Designing a minibinder against a glyoxalase/fosfomycin resistance/dioxygenase domain-containing protein

Target sequence: MSKPETVDEKQAAPMAPFHLAVPVHSMKEAKHFYGTILALQEGHGTTQYQIYNMWGHQLVIHDAGPTYRCLDLPVAHDEIPMPHFGVCLSVPEFQWLAKHLTTQRVTFHIKPHVRYEGTHGEQWKMFLKDPSGNNLEFKALRDATKLLAKYDV

Starting binder: MARVLGAKTEEIDGEEKVVIVFTDRDGDAARVDIPASEASIRDDDEDSDDDYEVLIVEIRAPKQIDELREEGHELTDEGKLRVVRRRR

Predicted structure:
Amino acid sequence: MSKPETVDEKQAAPMAPFHLAVPVHSMKEAKHFYGTILALQEGHGTTQYQIYNMWGHQLVIHDAGPTYRCLDLPVAHDEIPMPHFGVCLSVPEFQWLAKHLTTQRVTFHIKPHVRYEGTHGEQWKMFLKDPSGNNLEFKALRDATKLLAKYDV
Amino acid sequence: MARVLGAKTEEIDGEEKVVIVFTDRDGDAARVDIPASEASIRDDDEDSDDDYEVLIVEIRAPKQIDELREEGHELTDEGKLRVVRRRR
């Protein structure tokens, strides 16, 4: 008997979505930030957690009580807050989001900006904090194939 | 101190480019590409040995010189950048 023609490899699944859960100090404030300010679509939720569609990845916010605040690293920091999470967007998606957030009058930790403009190493970055001080980074690479590039040239 | 991770010549979109890979001010790897008419790479044989090669990247593109200096890299007034990399 020959192999079945319908092999599962022909129907290979898309790249697995990333999953992240983060604590928040107020579900009301966090739902406003993620659902309204960031304009993310909501999935299932309860009074204690809420799922968000973060460009196809699963972000979950969890009620951690009113005293939770994200701790920043010591003062020897560079400009980059740690820890942080986010998405590497396409350039058009990044630009749309940056414009949207500016219209929403978001206070950026690091304003949207471009580096190495005009080269294939061109990249866009921005950082903001949620109401609990959790840090988000959005970035975009002109050449998305370099997302996982090694330093070794 | 800022660090250049490497440099090479590469064809990108049908044009020969000098590609420089470096640590940016955020501590991440970054790169720029400069037309080969505006940059070149040459060996510094006097400073090279069996384990390490030293390259001199000469850059005539003012924008990229400024950008590399903003990231903390030392370039001479003539736009020369010294790169040390391990031989394979």
């Amino acid at each position: 008997m020959s192999k079945p023609e319908t092999v599962d490899e022909k129907q290979a699944a898309p790249m697995a979505p990333f999953h992240l859960a983060v604590p928040v100090h107020s579900m009301k404030e966090a739902k406003h930030f993620y659902g309204t300010i960031l304009a993310l679509q909501e999935g299932h939720g309860t009074t204690q957690y809420q799922i968000y569609n973060m460009w196809g990845h699963q972000l979950v916010i969890h009620d951690a009580g009113p005293t939770y605040r994200c701790l920043d690293l010591p003062v020897a920091h560079d400009e980059i807050p740690m820890p942080h999470f986010g998405v590497c967007l396409s350039v058009p998606e990044f630009q749309w989001l940056a414009k949207h957030l500016t219209t929403q009058r978001v206070t950026f930790h690091i304003k949207p900006h471009v580096r190495y403009e005009g080269t294939h190493g061109e990249q866009w970055k921005m950082f903001l904090k949620d109401p609990s001080g959790n840090n988000l980074e959005f970035k975009a690479l002109r050449d998305a194939t370099k997302l996982l590039a090694k330093y070794d040239v | 101190m800022a660090r250049v991770l490497g440099a090479k010549t590469e064809e990108i979109d049908g044009e020969e480019k000098v590609v420089i890979v470096f640590t940016d001010r955020d501590g991440d790897a970054a790169r720029v590409d400069i037309p080969a008419s505006e940059a070149s790479i040459r060996d510094d044989d006097e400073d090279s040995d069996d384990d390490y090669e030293v390259l001199i990247v000469e850059i005539r593109a003012p924008k990229q010189i400024d950008e590399l200096r903003e990231e903390g890299h030392e370039l001479t007034d003539e736009g020369k950048l010294r790169v040390v990399r391990r031989r394979r």

All structures and binding changes here are computational predictions, not measurements.

1. The first mutant carries V32H and D33H in strand 3. The starting binder, our initial baseline, has no reliable pose, so neither residue has known contacts. The edits seem to disfavor complex formation. The pose remains uncertain and offers no explanation.

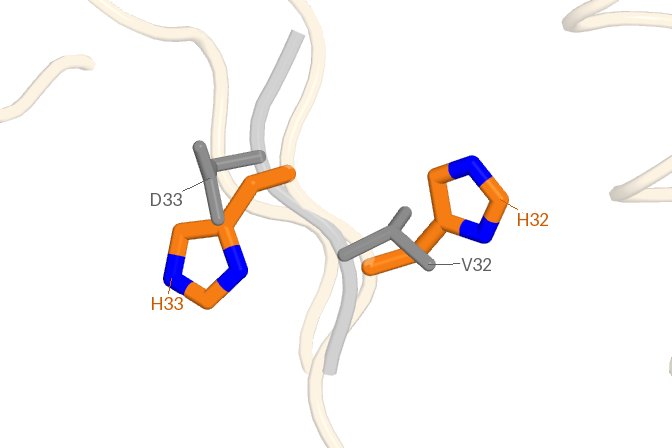
V32H and D33H, with the old binder overlaid on the new pose and no target residue near enough to draw; close-ups show old side chains gray, new ones orange and target residues blue. The close-ups each come from a single predicted structure, whose polar contacts are dashed; a bond that most other predictions lack is treated as absent in the text.

2. R31W edits the same strand, again with no contacts to go on. The model expects greatly improved binding, and this becomes the baseline. A defined pose appears, with W31 against target H120, G121, K146 and Y151. A broad, rigid ring probably buries this surface better than flexible, charged arginine.

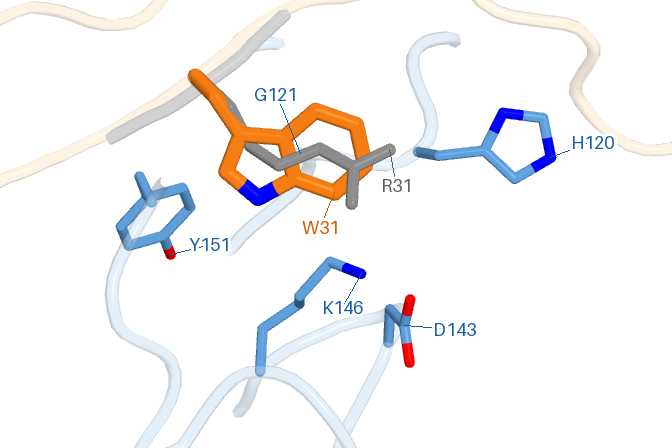
R31W with target H120, G121, K146 and Y151.

3. D13S alters a loop residue hydrogen-bonded to target H120, and E67R a helix residue lying against target Y116. The target is predicted to be engaged less well. S13 only grazes H120, and R67 grazes target E117 and T119. Losing the hydrogen bond, or adding positive charge near target R115, could be responsible.

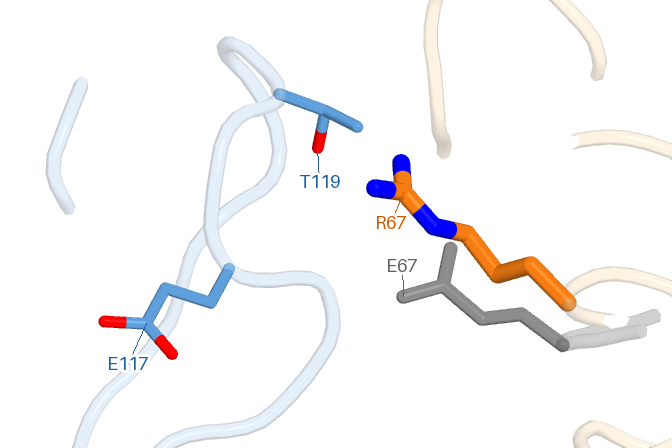
E67R with target E117 and T119, the old binder overlaid on the new pose.

4. L5V and F22I shrink strand residues that brush target V153 and rest on target Y116, respectively. The mutant is predicted to bind much more loosely. Both contacts persist, but binder D26 loses its backbone hydrogen bond to target H77. Isoleucine may fit Y116 less well than a flat ring does.

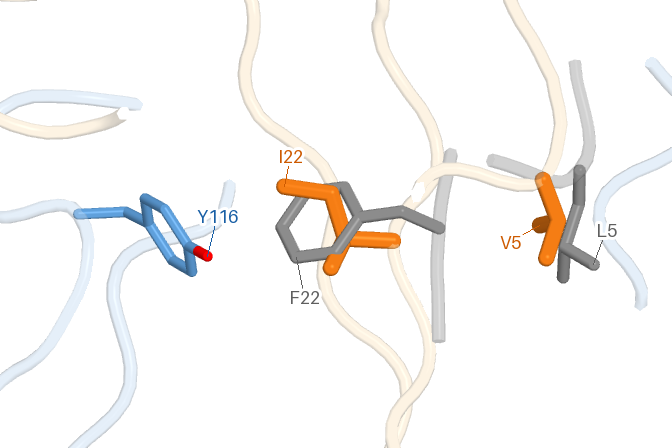
F22I and L5V, with target Y116.

5. V21I enlarges a residue touching target Y151 and V153, while A30N enlarges one touching Y116. Grafting them onto the baseline greatly loosens its predicted grip. No reliable pose survives. Crowding is plausible, though either edit could cause it.

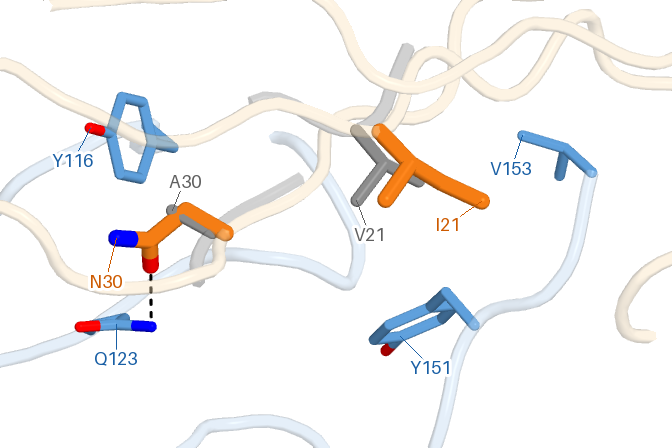
V21I and A30N with target Y116, Q123, Y151 and V153.

6. I12K replaces a residue resting on target H120, and R85M one hydrogen-bonded to the backbone of target V153. The edits make a poorer predicted binder. K12 merely skims target D143, and M85 touches V153 without the bond. Both losses may matter.

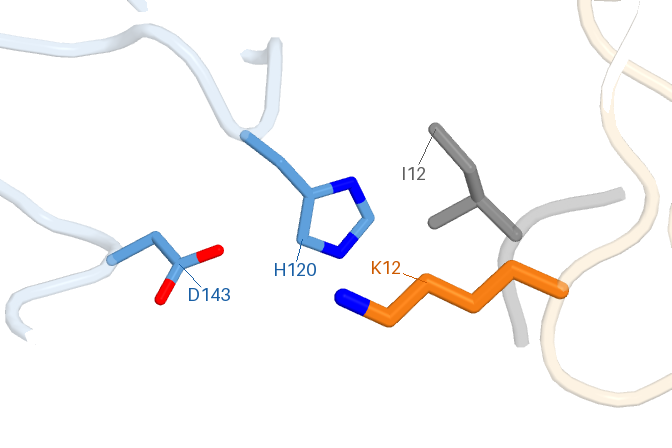
I12K with target H120 and D143.

7. F22I and E67Y change residues that both contact target Y116. They seem to disfavor complex formation strongly. Both still touch Y116, and Y67 hydrogen-bonds to target E117, but binder V32 leaves target T119 and the H77 bond goes. The new bond apparently cannot offset this rearrangement.

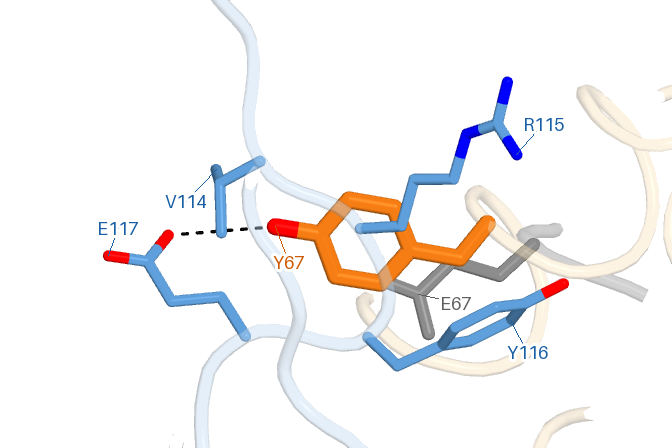
E67Y with target R115, Y116 and E117.

8. D28E lengthens a strand 3 acid that forms a salt bridge with target K125. The model expects sharply diminished binding. The pose becomes uncertain. Since charge is unchanged, the exact reach of the carboxylate probably matters.

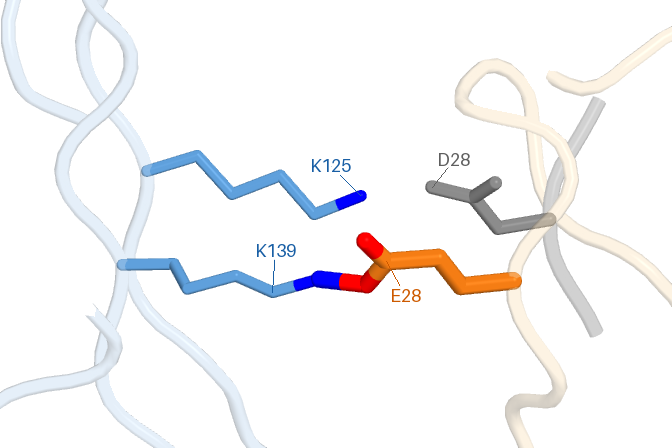
D28E with target K125 and K139.

9. K17S edits a residue without lasting target contact, and W31Y the ring against target H120, G121, K146 and Y151. The target is predicted to be engaged about as well, and the baseline stays. Y31 keeps those partners and hydrogen-bonds to the H120 backbone, while the H77 bond is lost. Another aromatic ring apparently suffices.

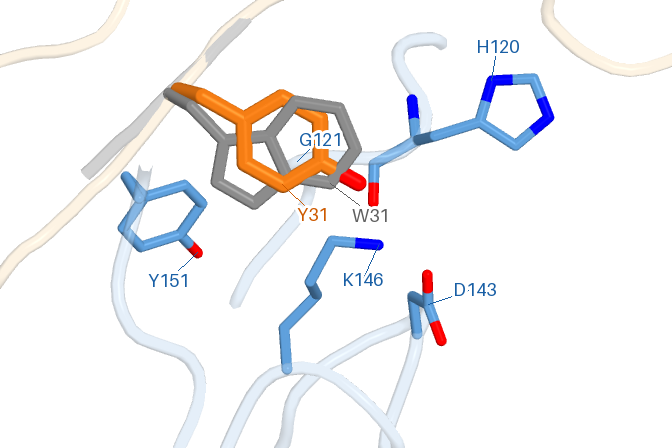
W31Y with target H120, G121, K146 and Y151.

10. W31Y now accompanies Q64H, at a helix position that lightly touches target E117 and T119. The mutant is predicted to bind about as before and is not kept. Y31 repeats its contacts, and H64 brushes only T119. The shared aromatic surface seems more important than tyrosine's extra hydrogen bond.

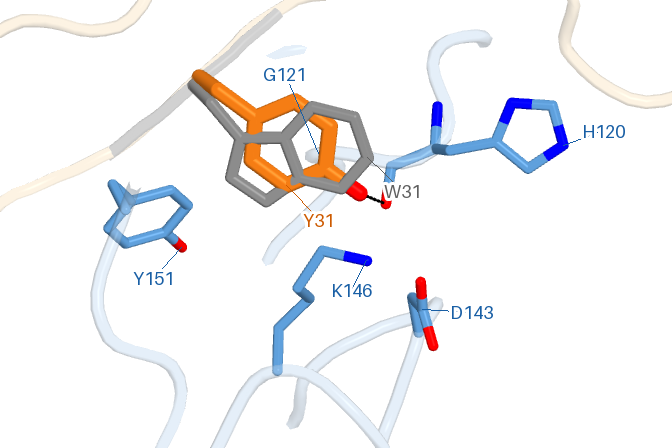
W31Y beside target H120, G121, K146 and Y151.

11. E67D and E71D shorten helix acids that touch target Y116, with E71 also hydrogen-bonding to it. Grafting them on greatly improves the predicted grip, giving a new baseline. D67 contacts target R115 and hydrogen-bonds with Y116 through backbone atoms. D71 keeps its Y116 bond and forms a salt bridge with R115, which binder D24 and D26 release. Binder L68 also reaches Y116, suggesting that shorter side chains let the helix settle closer.

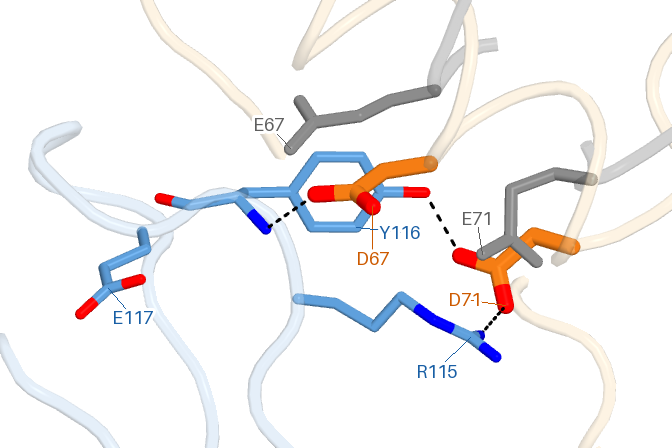
E67D and E71D with target R115, Y116 and E117.

12. D33E lengthens a strand 3 residue hydrogen-bonded to both the side chain and backbone of target H120. It makes a much poorer predicted binder. E33 retains these bonds and also touches target T119, while binder K8 loses its bond to target D152. The contacts do not explain so large a drop.

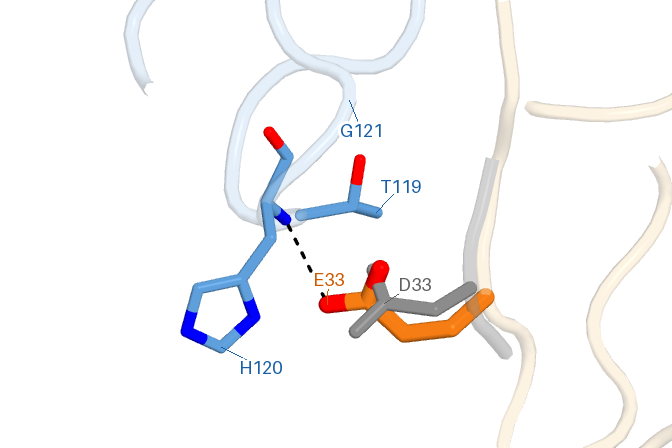
D33E with target T119, H120 and G121.

13. K8Y replaces a strand 1 lysine that touches target V153 and hydrogen-bonds to the D152 backbone. It seems to leave complex formation essentially unaffected and is not kept. Y8 makes no persistent contact, so the lysine's interactions are probably dispensable.

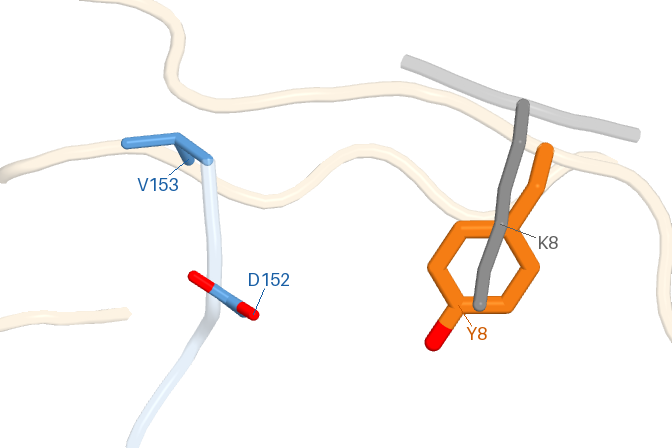
K8Y with target D152 and V153.

14. F22I, against target Y116, is paired with A29R, against target Y151. The model expects greatly diminished binding. I22 stays on Y116, R29 only skims target Q123 and Y151, and binder W31 loses packing against H120 and G121. Arginine may displace the strand, but F22I appears in earlier large losses too and is never tested alone.

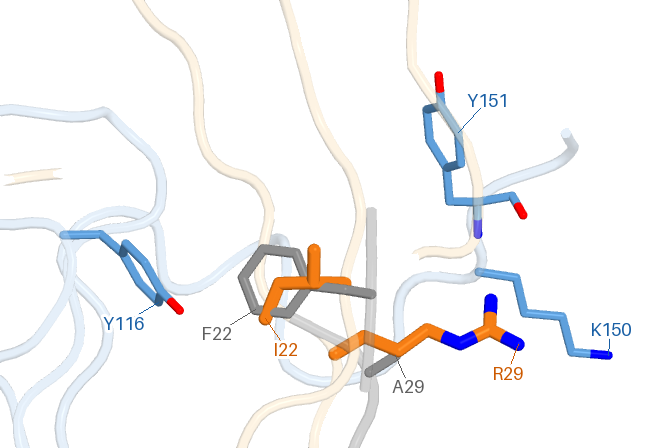
A29R and F22I with target Y116, K150 and Y151.

15. A7V enlarges a strand 1 residue in faint contact with target V153. The target is predicted to be engaged less well. V7 has no steady partner, and so small a contact change leaves the result unexplained.

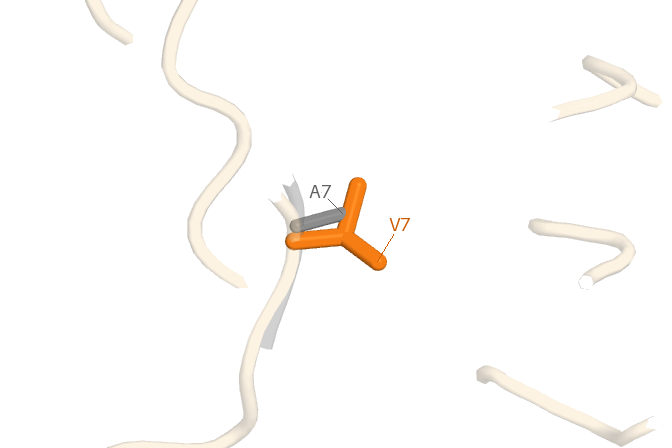
A7V, with no target residue near enough to draw.

16. G6V edits a residue grazing target V153, and K8E the lysine that contacts D152 and V153. The mutant is predicted to bind more loosely. V6 brushes D152 and E8 disengages, while binder V21 leaves V153 and W31 leaves Y151. Since K8Y is tolerated, added bulk at position 6 or repulsion from D152 is a likelier cause than losing lysine.

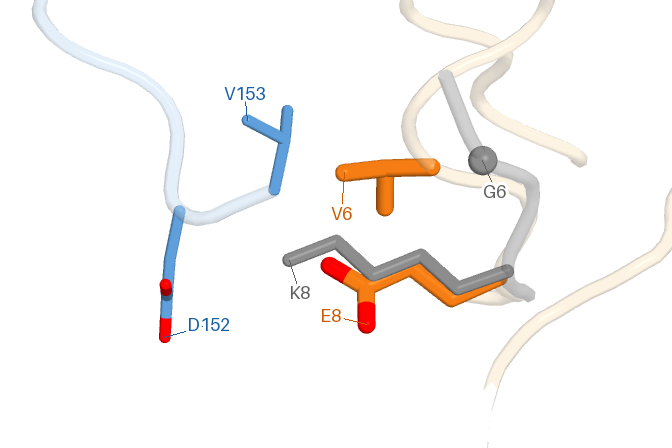
G6V and K8E with target D152 and V153.

17. R25F changes a loop residue whose backbone hydrogen-bonds to target H77, and A29V a strand residue against target Y151. Grafting them on improves the predicted grip, and the mutant becomes the baseline. F25 nestles among target I80, H113, K125 and F127, while V29 stays on Y151. This partly nonpolar, partly basic patch plausibly prefers a ring to arginine, although the edits are not tested separately.

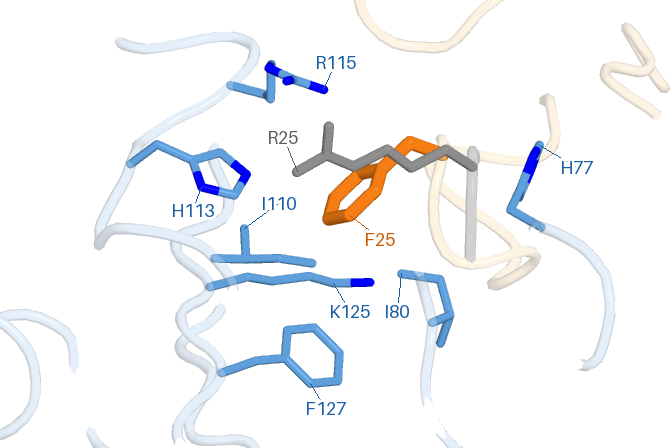
R25F with target H77, I80, H113, K125 and F127.

18. D71E restores the longer acid at a helix position bonded to target R115 and Y116. It makes a poorer predicted binder. E71 keeps the salt bridge and hydrogen bond, but binder F25 loses contact with target I80, H113 and K125. The extra length may tilt the binder, which supports a role for D71 in the earlier gain.

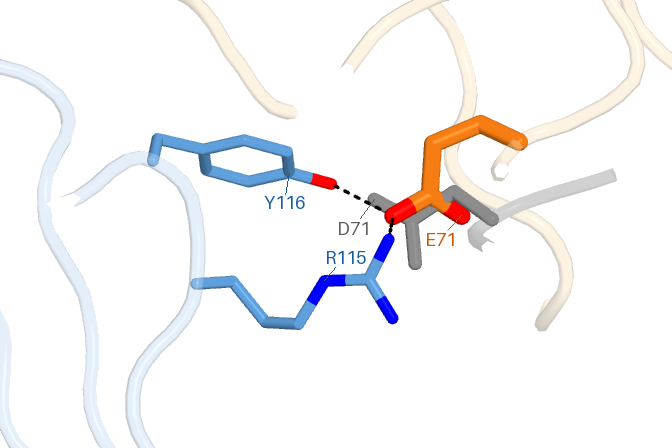
D71E with target R115 and Y116.

The best design carries R25F, A29V, R31W, E67D and E71D, and is predicted to bind far better than the starting binder.

Final binder: MARVLGAKTEEIDGEEKVVIVFTDFDGDVAWVDIPASEASIRDDDEDSDDDYEVLIVEIRAPKQIDDLREDGHELTDEGKLRVVRRRR

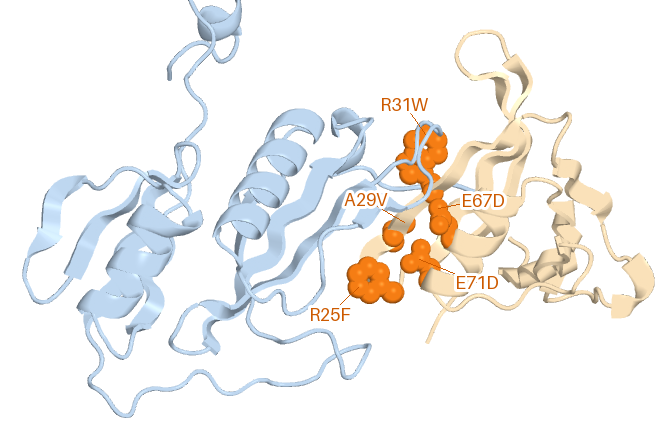
The final complex, with the target pale blue, the binder pale orange and side chains changed from the start as orange spheres.

What does this target want? The predictions favor an aromatic ring, tryptophan or tyrosine, at binder position 31, against target H120, G121, K146 and Y151. With less certainty, they favor phenylalanine at 25 for the target's I80 and F127 patch, phenylalanine at 22 against Y116, and small nonpolar residues at 21 and 29 against Y151.

They also favor short acids: binder D28 facing target K125 and K139, D33 facing H120, and D67 and D71 facing R115 and Y116. Avoid glutamate at 28, 33 and 71, where the same charge with a longer reach lowers predicted binding, and avoid valine at 7. Arginine at 29 or 67 and isoleucine at 22 are suspect, though seen only alongside other edits.